The target is a GIY-YIG nuclease family protein, or possibly one domain of it, from a Candidatus Aenigmatarchaeota archaeon: MGKGVYALIIKLDKEKTIPVGKLGFITFKPGFYVYAGSAMNSLEKRIQRHFSKTKALHWHIDYFLLHAKPLEARTLEKPKHWECRLARFLEKISDSFIPKFGSSDCKCKSHLFFFQKDPRKSKAFQRKFNNR

The starting binder is an 87-residue helical miniprotein: QIDDPDILDMLMANGVDYKDKKAVKAFLKKFLGKYNEKQAIKQIGKAMKENGVDADRQEKTKKEYKKYFKSLKKAYKKLKKEEKAQQ

In silico complex, binder last:
């Protein structure tokens, strides 16, 4: 896979208060999370990095993934500005979000969204990623 | 007078209105009373070791948290002085 945007589906099994870079300590509810990101070189390598345990703590998502399990990623072959469009879509369908998570350089309120139920079973989520 | 973008982001992430100095002061007091530099470094250090983060990156992260807590304490002290001056 080449360039595009992705939604990373993550599960957190227990409530945890996690230090997330310079955002400080954030308390996360147990359930599902979806992270909106982009890859300008390779979606495959970027997604593989999120599943790797031996990586740098560079982005807010890296701190969260020390405690939560990535399940899968859904992709769209779209330009980089679609990262914020995807984030705005996820904001609309999610139960809540983590303000300023992954959004220091964009107009979006967040790039990490909470779902009480598995978002993969949501028709709105399925329709957004109906690319095959 | 909070103009540090990292502190502003933290406040927003925790639902705290940065324009409400009384709310910011209360939040920082509670946060610094519950979480300190030693606890943060212990928690993140344990998580980094469990995930195989290398030693150089662990040390850099710990130094960043030391600077971060210094900035929070400084901001809290400043708000206390400003509130006292307005009485």
């Amino acid at each position: 896979m080449g360039k595009g945007v992705y939604a990373l589906i993550i599960k957190l099994d227990k409530e945890k208060t996690i230090p997330v870079g310079k955002l400080g300590f954030i308390t996360f509810k147990p359930g599902f999370y979806v992270y909106a990101g982009s890859a300008m070189n390779s979606l495959e390598k970027r997604i593989q990095r999120h599943f790797s345990k031996t990586k740098a703590l560079h982005w807010h998502i890296d701190y969260f993934l020390l405690h939560a399990k990535p399940l899968e990623a859904r992709t769209l072959e779209k330009p980089k500005h679609w990262e914020c469009r995807l984030a705005r879509f996820l904001e609309k369908i999610s139960d809540s979000f983590i303000p300023k998570f992954g959004s220091s350089d964009c107009k979006c309120k967040s790039h990490l969204f909470f779902f009480q139920k598995d978002p993969r079973k949501s028709k709105a989520f399925q329709r957004k990623f109906n690319n095959r | 007078q909070i103009d540090d973008p990292d502190i502003l982001d933290m406040l927003m992430a925790n639902g705290v209105d940065y324009k409400d100095k009384k709310a910011v002061k209360a939040f920082l007091k509670k946060f610094l009373g519950k979480y300190n530099e030693k606890q943060a470094i212990k928690q993140i250090g344990k998580a980094m070791k469990e995930n195989g983060v290398d030693a150089d990156r662990q040390e850099k992260t710990k130094k960043e948290y030391k600077k971060y807590f210094k900035s929070l304490k400084k901001a809290y002290k400043k708000l206390k002085k400003e509130e006292k001056a307005q009485q």

The site spans the target's strands from Thr17 to Thr27, loops carrying Lys55, Leu57 and Lys100, and a helix bearing Tyr63 and Leu66. It offers hydrophobic side chains, positive charges and exposed backbone. All structures and binding effects here are computed, not measured.

## Position 43

Problem: Binder Gln43, in helix 3, hydrogen-bonds to the target's Thr17 backbone and rests on Pro19. What does Q43N do?

Solution: The modelled interaction gets weaker, and the variant cannot be placed reliably. Asparagine, one carbon shorter, may fall short of that backbone.

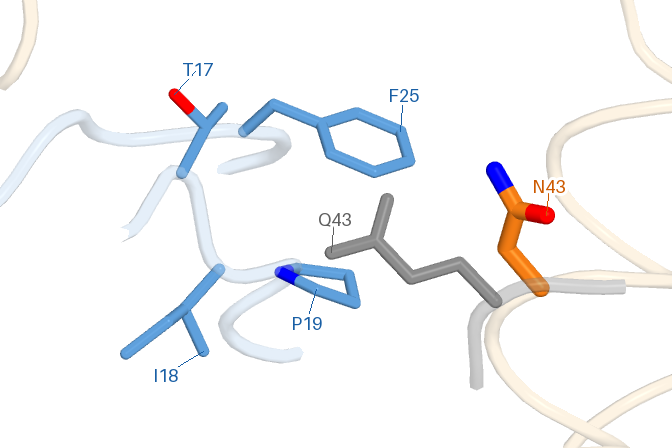
Q43N near target Thr17, Pro19 and Phe25, with the old side chain gray, the new one orange and target residues blue. In every panel, a dashed line is a polar contact in that particular model; some don't hold up in repeat predictions, and the text doesn't count them.

## Position 31

Problem: Binder Phe31, in helix 2, lies against target Phe25. How does F31V fare?

Solution: The modelled interaction is about the same, and the starting design stays. The pose is uncertain, so the ring's value remains unclear.

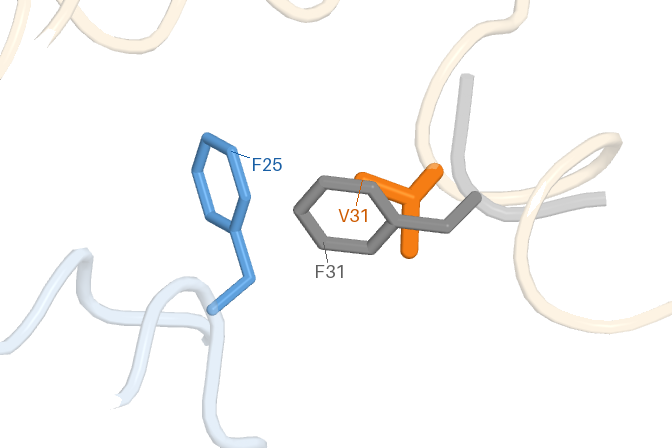
F31V beside target Phe25.

## Positions 48 and 65

Problem: Binder Met48 touches target Leu57, while Tyr65, in helix 4, covers Pro19 and Gly21 and bonds to the latter's backbone. What follows from M48G/Y65V?

Solution: The modelled interaction weakens, with no dependable pose. Both replacements remove packing surface, and glycine can loosen a helix, so either could be responsible.

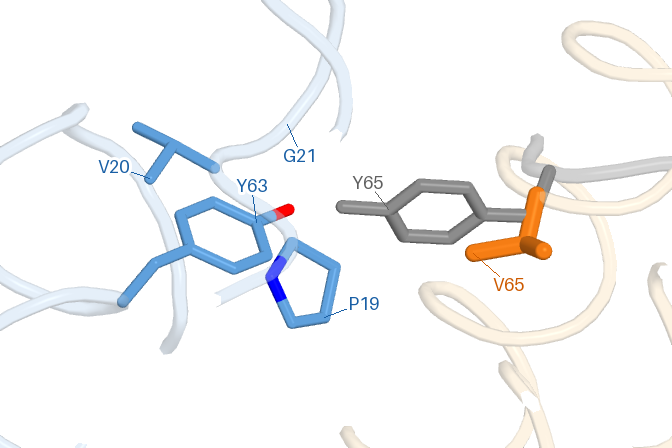
Y65V near target Pro19, Gly21 and Tyr63.

## Positions 47 and 64

Problem: Binder Ala47 sits against target Leu66, and Glu64 grazes Tyr63. What happens with A47M/E64D?

Solution: The result is a weaker modelled interaction and an unresolved pose. Methionine may crowd the target, though aspartate is also a poor helix former.

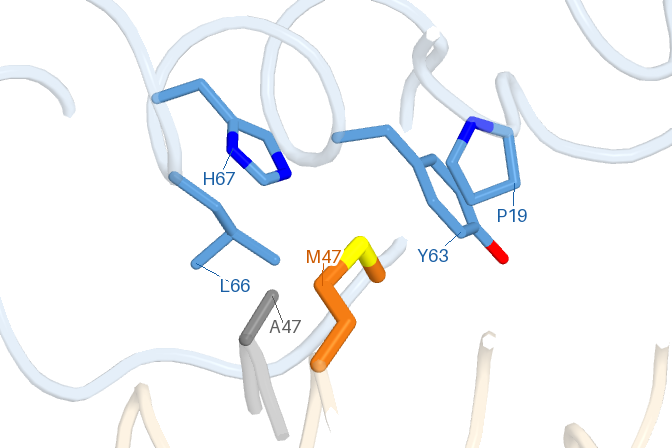
A47M near target Pro19, Tyr63 and Leu66.

## Position 9

Problem: Binder Asp9, in helix 1, forms a salt bridge with target Lys100. What does D9N change?

Solution: The modelled interaction gets stronger, making this the running best. Asn9 meets target Leu23, and binder Asp6 loses its bridge to Lys22. Binder Met10 moves from Leu23 to Phe25, Ala13 reaches Ile26, and Asn14 bonds to the Phe25 backbone. Removing the charge apparently lets the helix settle along the strand.

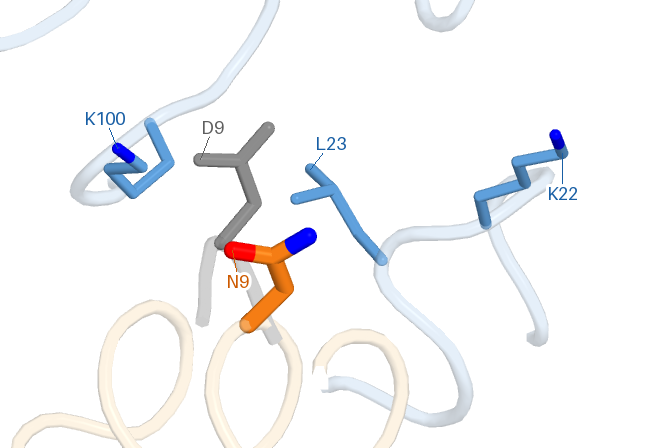
D9N among target Lys22, Leu23 and Lys100.

## Positions 50 and 51

Problem: Binder Glu50 brushes target Lys53, while Asn51 contacts Lys55 and Leu66 and bonds to their backbones. How does E50Y/N51L compare?

Solution: The modelled interaction is weaker, and its geometry is uncertain. Losing polar groups beside a lysine-rich loop may hurt, but the replacements cannot be separated.

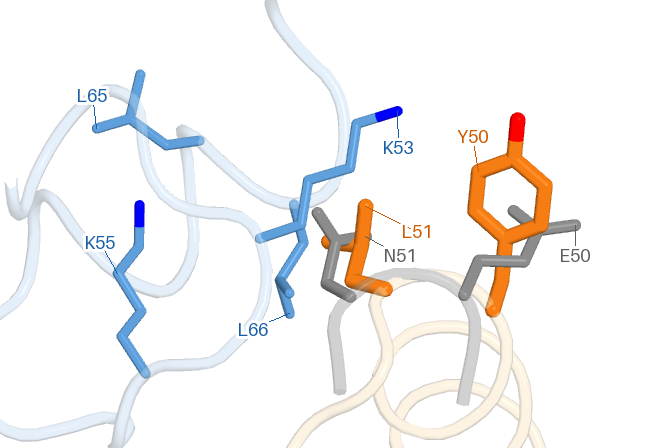
E50Y/N51L near target Lys53, Lys55 and Leu66.

## Positions 64 and 68

Problem: In binder helix 4, Glu64 has no steady partner and Tyr68 lies over target Gly24 and Phe25. What comes of E64M/Y68Q?

Solution: The modelled interaction becomes much stronger, and the pair is carried forward. Met64 packs against target Gly21 and Lys22, Gln68 bonds to the Gly21 backbone, and binder Tyr65 gains packing on Gly21. Binder Asn51 loses its bond to Leu66. Glycine leaves backbone accessible, which plausibly suits a flexible hydrophobic chain beside an amide, though neither replacement earns separate credit.

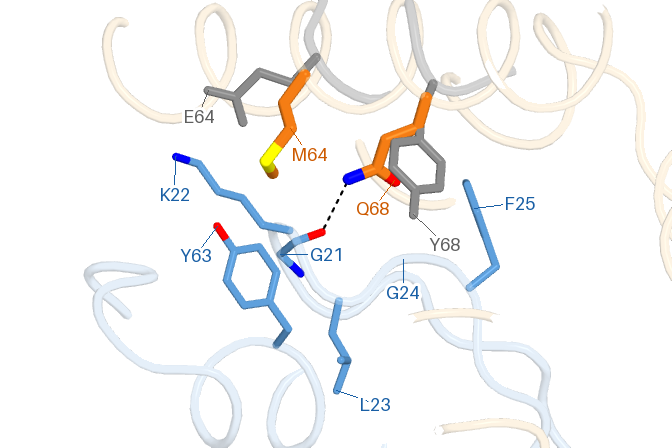
E64M/Y68Q near target Gly21, Lys22, Gly24 and Phe25.

## Position 13

Problem: Binder Ala13 nestles against target Leu23 and Ile26. What is the effect of A13Q?

Solution: The modelled interaction gets weaker. Gln13 keeps Ile26 and bonds to the target's Pro99 backbone, but binder Asn14 loses its bonds to Phe25 and Thr27, and Met10 leaves Gly24. The longer side chain probably displaces helix 1.

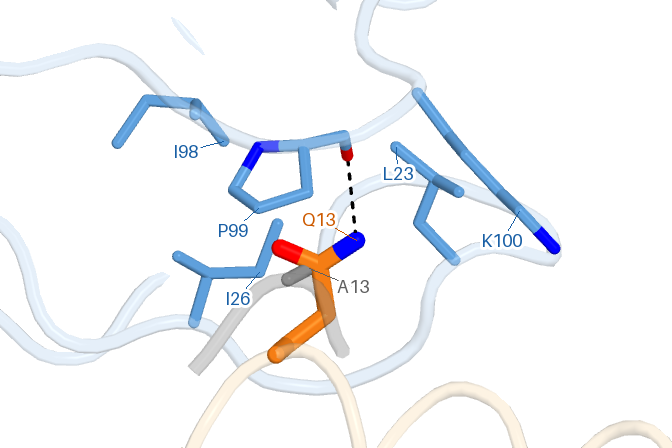
A13Q near target Leu23, Ile26 and Pro99.

## Position 10

Problem: Binder Met10 covers target Gly24 and Phe25. Where does M10S lead?

Solution: It leads to a weaker modelled interaction. Ser10 hydrogen-bonds with the target backbone at Leu23 and Phe25, but this seemingly cannot replace methionine's hydrophobic cover.

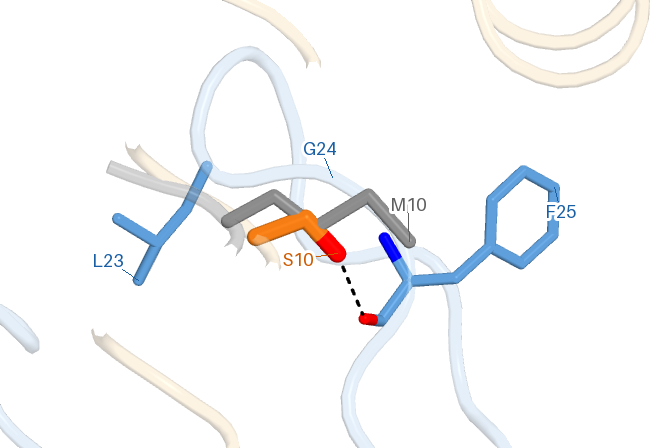
M10S beside target Leu23, Gly24 and Phe25.

## Position 13 again

Problem: Binder Ala13 has hydrophobic partners in target Leu23 and Ile26. How does A13I fare?

Solution: The modelled interaction gets much weaker. Ile13 keeps these partners and adds Pro99, yet binder Asn14 loses its Thr27 bond, Met10 leaves Gly24 and Met64 leaves Lys22. Bulk here seems to disturb other contacts even when it is hydrophobic.

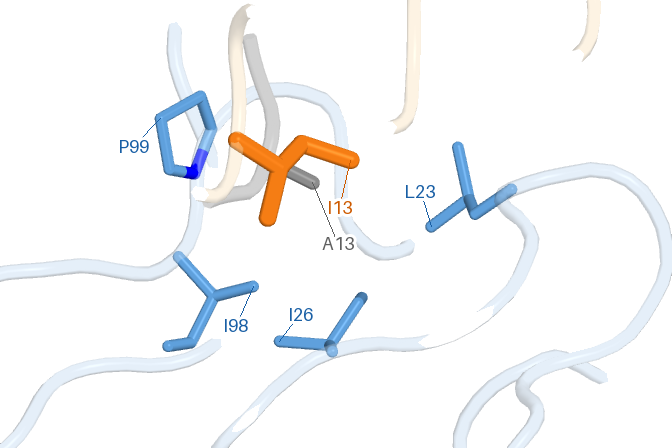
A13I near target Leu23, Ile26 and Pro99.

## Position 65

Problem: Binder Tyr65 touches target Pro19, Gly21, Phe25 and Tyr63, bonding to the backbone at Pro19 and Gly21. What does Y65H do?

Solution: The modelled interaction strengthens, giving a new running best. His65 keeps only the packing on Pro19 and Gly21, while binder Phe31 reaches Thr17 and Lys34 pairs with target Glu15. A smaller ring may seat the binder more comfortably, but the contacts do not fully explain the gain.

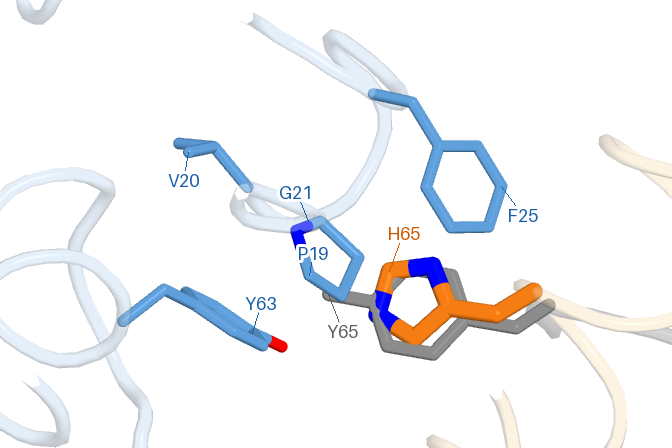
Y65H near target Pro19, Gly21, Phe25 and Tyr63.

## Positions 51 and 57

Problem: Binder Asn51 contacts target Lys55 and Leu66, sharing a backbone hydrogen bond with Lys55, and binder Arg57 leans on target Leu57. What follows from N51I/R57H?

Solution: A much weaker modelled interaction follows. Ile51 retains only Leu66, His57 scarcely reaches Leu57, and binder Val53 leaves Lys55. The pair appears to loosen the hold on this target loop.

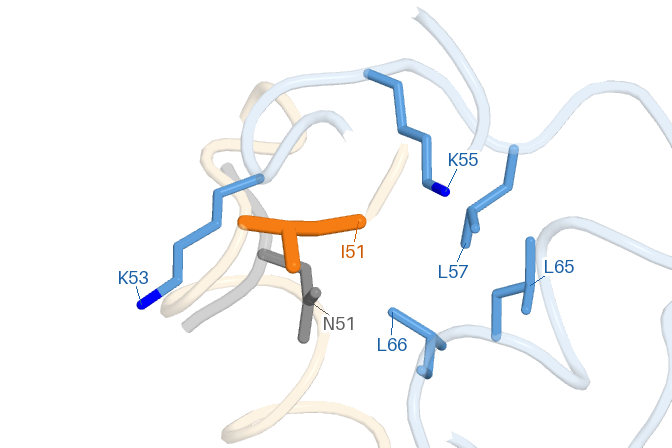
N51I near target Lys55, Leu57 and Leu66.

## Positions 6 and 13

Problem: Binder Asp6 has no steady contact, and Ala13 still faces target Leu23 and Ile26. What happens with D6S/A13L?

Solution: The modelled interaction weakens. Ser6 only skims the target, and Leu13 trades Leu23 for Ile98 and Pro99. Binder Met10 leaves Gly24, and Asn14 loses Ile26 and its Phe25 bond. This again suggests crowding at position 13, although Ser6 may contribute.

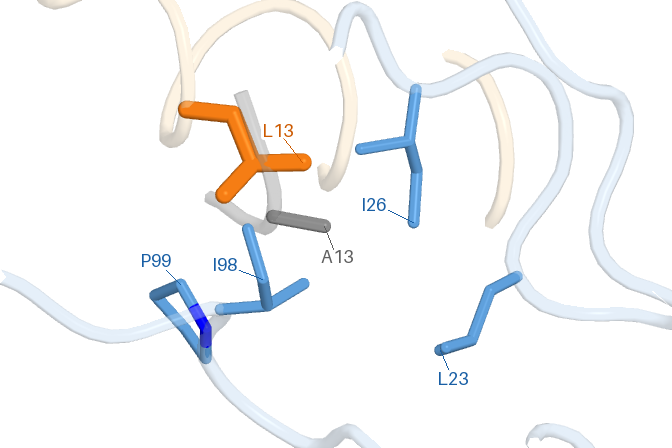
A13L near target Leu23, Ile26, Ile98 and Pro99.

## Positions 47 and 61

Problem: Binder Ala47 meets target Leu66, and Thr61 lightly touches Leu57 and Tyr63. How does A47V/T61D compare?

Solution: The modelled interaction is far weaker, with no trustworthy pose. Added bulk at 47 or a charge beside hydrophobic residues at 61 could be the cause.

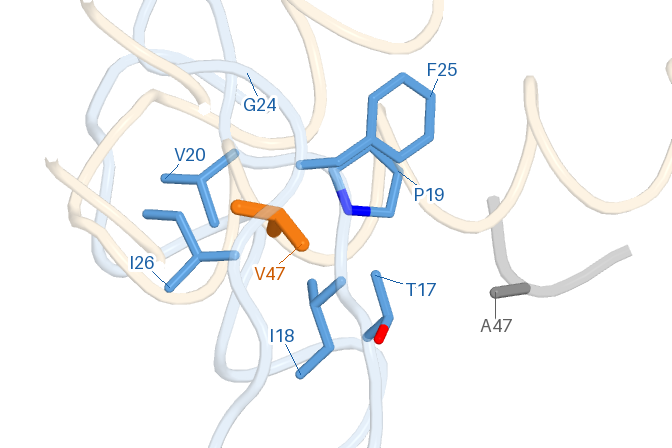
A47V, overlaid on the earlier design's pose, with target Thr17, Pro19 and Phe25.

## Position 34

Problem: Binder Lys34 makes a salt bridge with target Glu15. What does K34R change?

Solution: The modelled interaction is essentially unchanged, so lysine stays. Arg34 hardly touches Glu15, suggesting that this bridge contributes little.

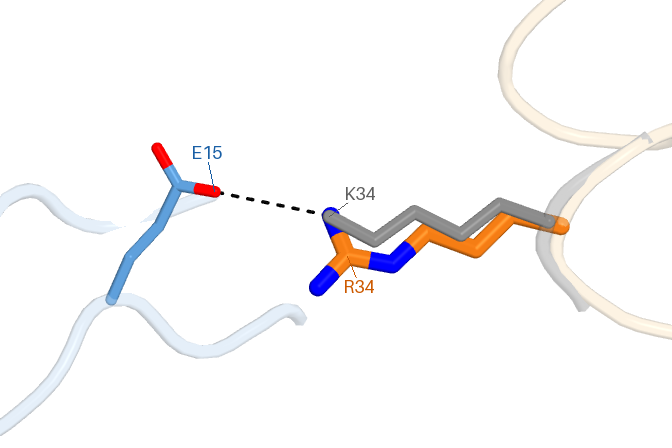
K34R beside target Glu15.

## Positions 9 and 31

Problem: Binder Asn9 now just brushes target Leu23 and Lys100, while Phe31 rests on Thr17 and Phe25. What comes of N9W/F31I?

Solution: The modelled interaction gets weaker. Trp9 packs against Leu23 and Lys100, but Ile31 loses Phe25 and only grazes Thr17 and Thr27. Since F31V changed little in the starting design, tryptophan's bulk may matter as much as the lost ring.

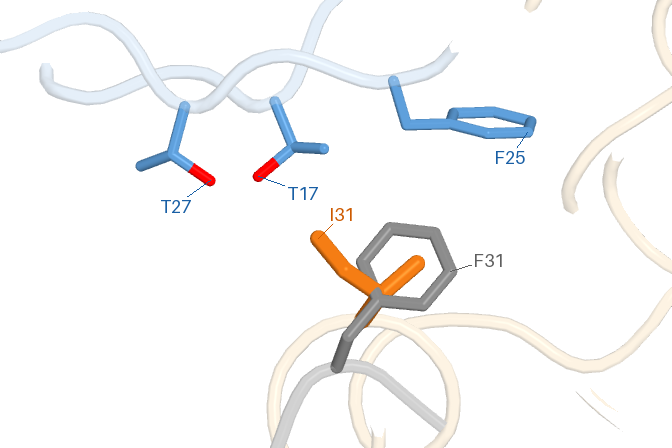
F31I near target Thr17, Phe25 and Thr27.

## Positions 10 and 14

Problem: Binder Met10 covers target Gly24 and Phe25, and Asn14 touches Ile26 while bonding to the Phe25 and Thr27 backbone. What is the effect of M10V/N14F?

Solution: The modelled interaction weakens sharply, and no reliable pose emerges. Valine has less reach and phenylalanine's ring cannot make the amide's bonds, so both may contribute.

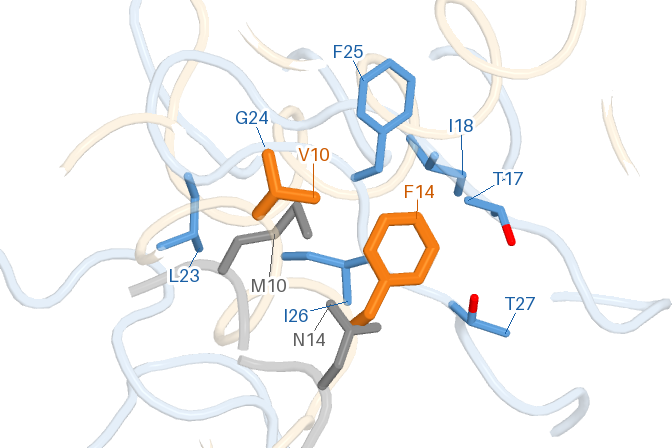
M10V/N14F, overlaid on the earlier design's pose, with target Gly24, Phe25, Ile26 and Thr27.

## Positions 35 and 57

Problem: Binder Tyr35, in a loop, touches target Thr17, and binder Arg57 rests on target Leu57. Where does Y35N/R57E lead?

Solution: The modelled interaction gets stronger, and this becomes the running best. Asn35 barely reaches Thr17, while Glu57 keeps Leu57. Binder Thr61 gains packing on Leu57, Met64 on Tyr63 and His65 on Phe25, though Ala47 leaves Leu66. Helix 4 seems to sit closer, perhaps because glutamate suits the target's basic loop, but neither replacement is tested alone.

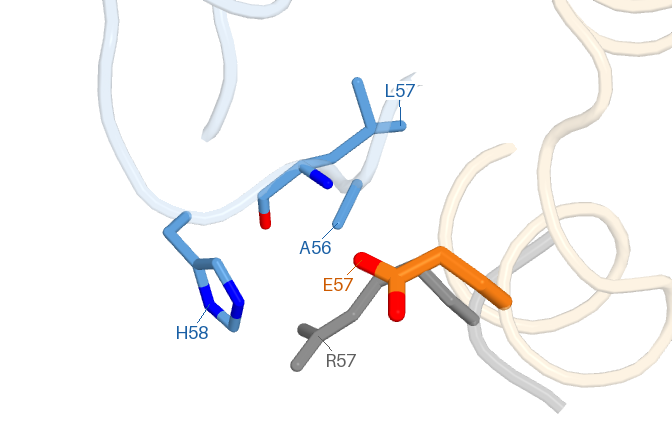
R57E near target Ala56, Leu57 and His58.

## Positions 12 and 51

Problem: Binder Met12 lies against target Lys100, and Asn51 contacts Lys55 and Leu66. How does M12E/N51A fare?

Solution: The modelled interaction stays about level, and the running best is kept. Glu12 adds a salt bridge to Lys100. Ala51 preserves the backbone bond to Lys55 but loses Leu66, and binder Met64 leaves Tyr63. These changes may cancel, or each may matter little.

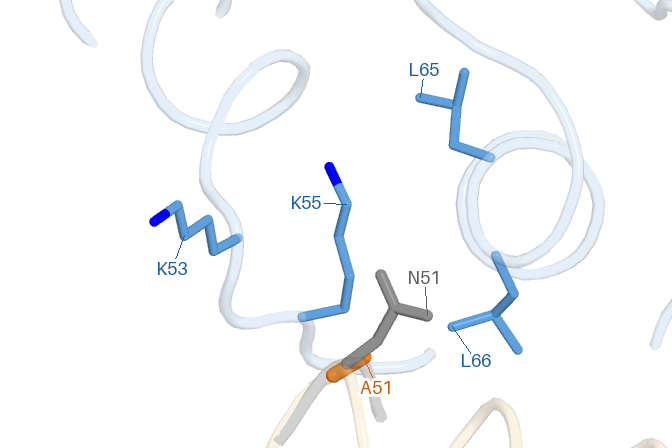
N51A near target Lys53, Lys55 and Leu66.

## What the target wants

The best design carries D9N/Y35N/R57E/E64M/Y65H/Y68Q, and its confidently modelled interaction is much stronger than the starting one: QIDDPDILNMLMANGVDYKDKKAVKAFLKKFLGKNNEKQAIKQIGKAMKENGVDADEQEKTKKMHKKQFKSLKKAYKKLKKEEKAQQ

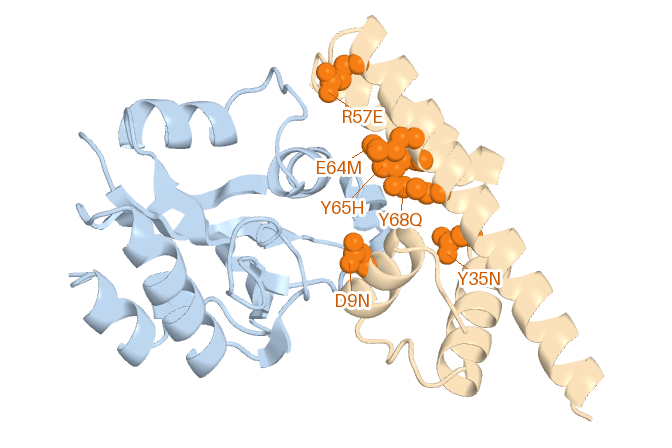
The final complex, with the target pale blue, the binder pale orange and side chains that differ from the start as orange spheres.

The predictions favor a close fit along the target's strands. In binder helix 1, that means neutral Asn9, hydrophobic Met10 over target Leu23 to Phe25, small Ala13 against Leu23 and Ile26, and an amide at 14 for the Phe25 and Thr27 backbone. In helix 4, they favor flexible, hydrophobic Met64, a compact ring at 65 and an amide at 68, gathered around target Gly21.

Binder Phe31 and Phe69 also cover target Phe25, and Ile44 meets Pro19. Binder Met48, Val53, Glu57 and Thr61 surround target Leu57, while the backbone at binder position 51 holds Lys55.

The predictions argue against enlarging binder Ala13 or shortening Met10 or Gln43. Larger residues at 47 and branched hydrophobic ones at 51 also fare poorly, though only in paired replacements. Salt bridges to the target's Glu15, Lys22 and Lys100 appear to matter less than close packing and backbone hydrogen bonds.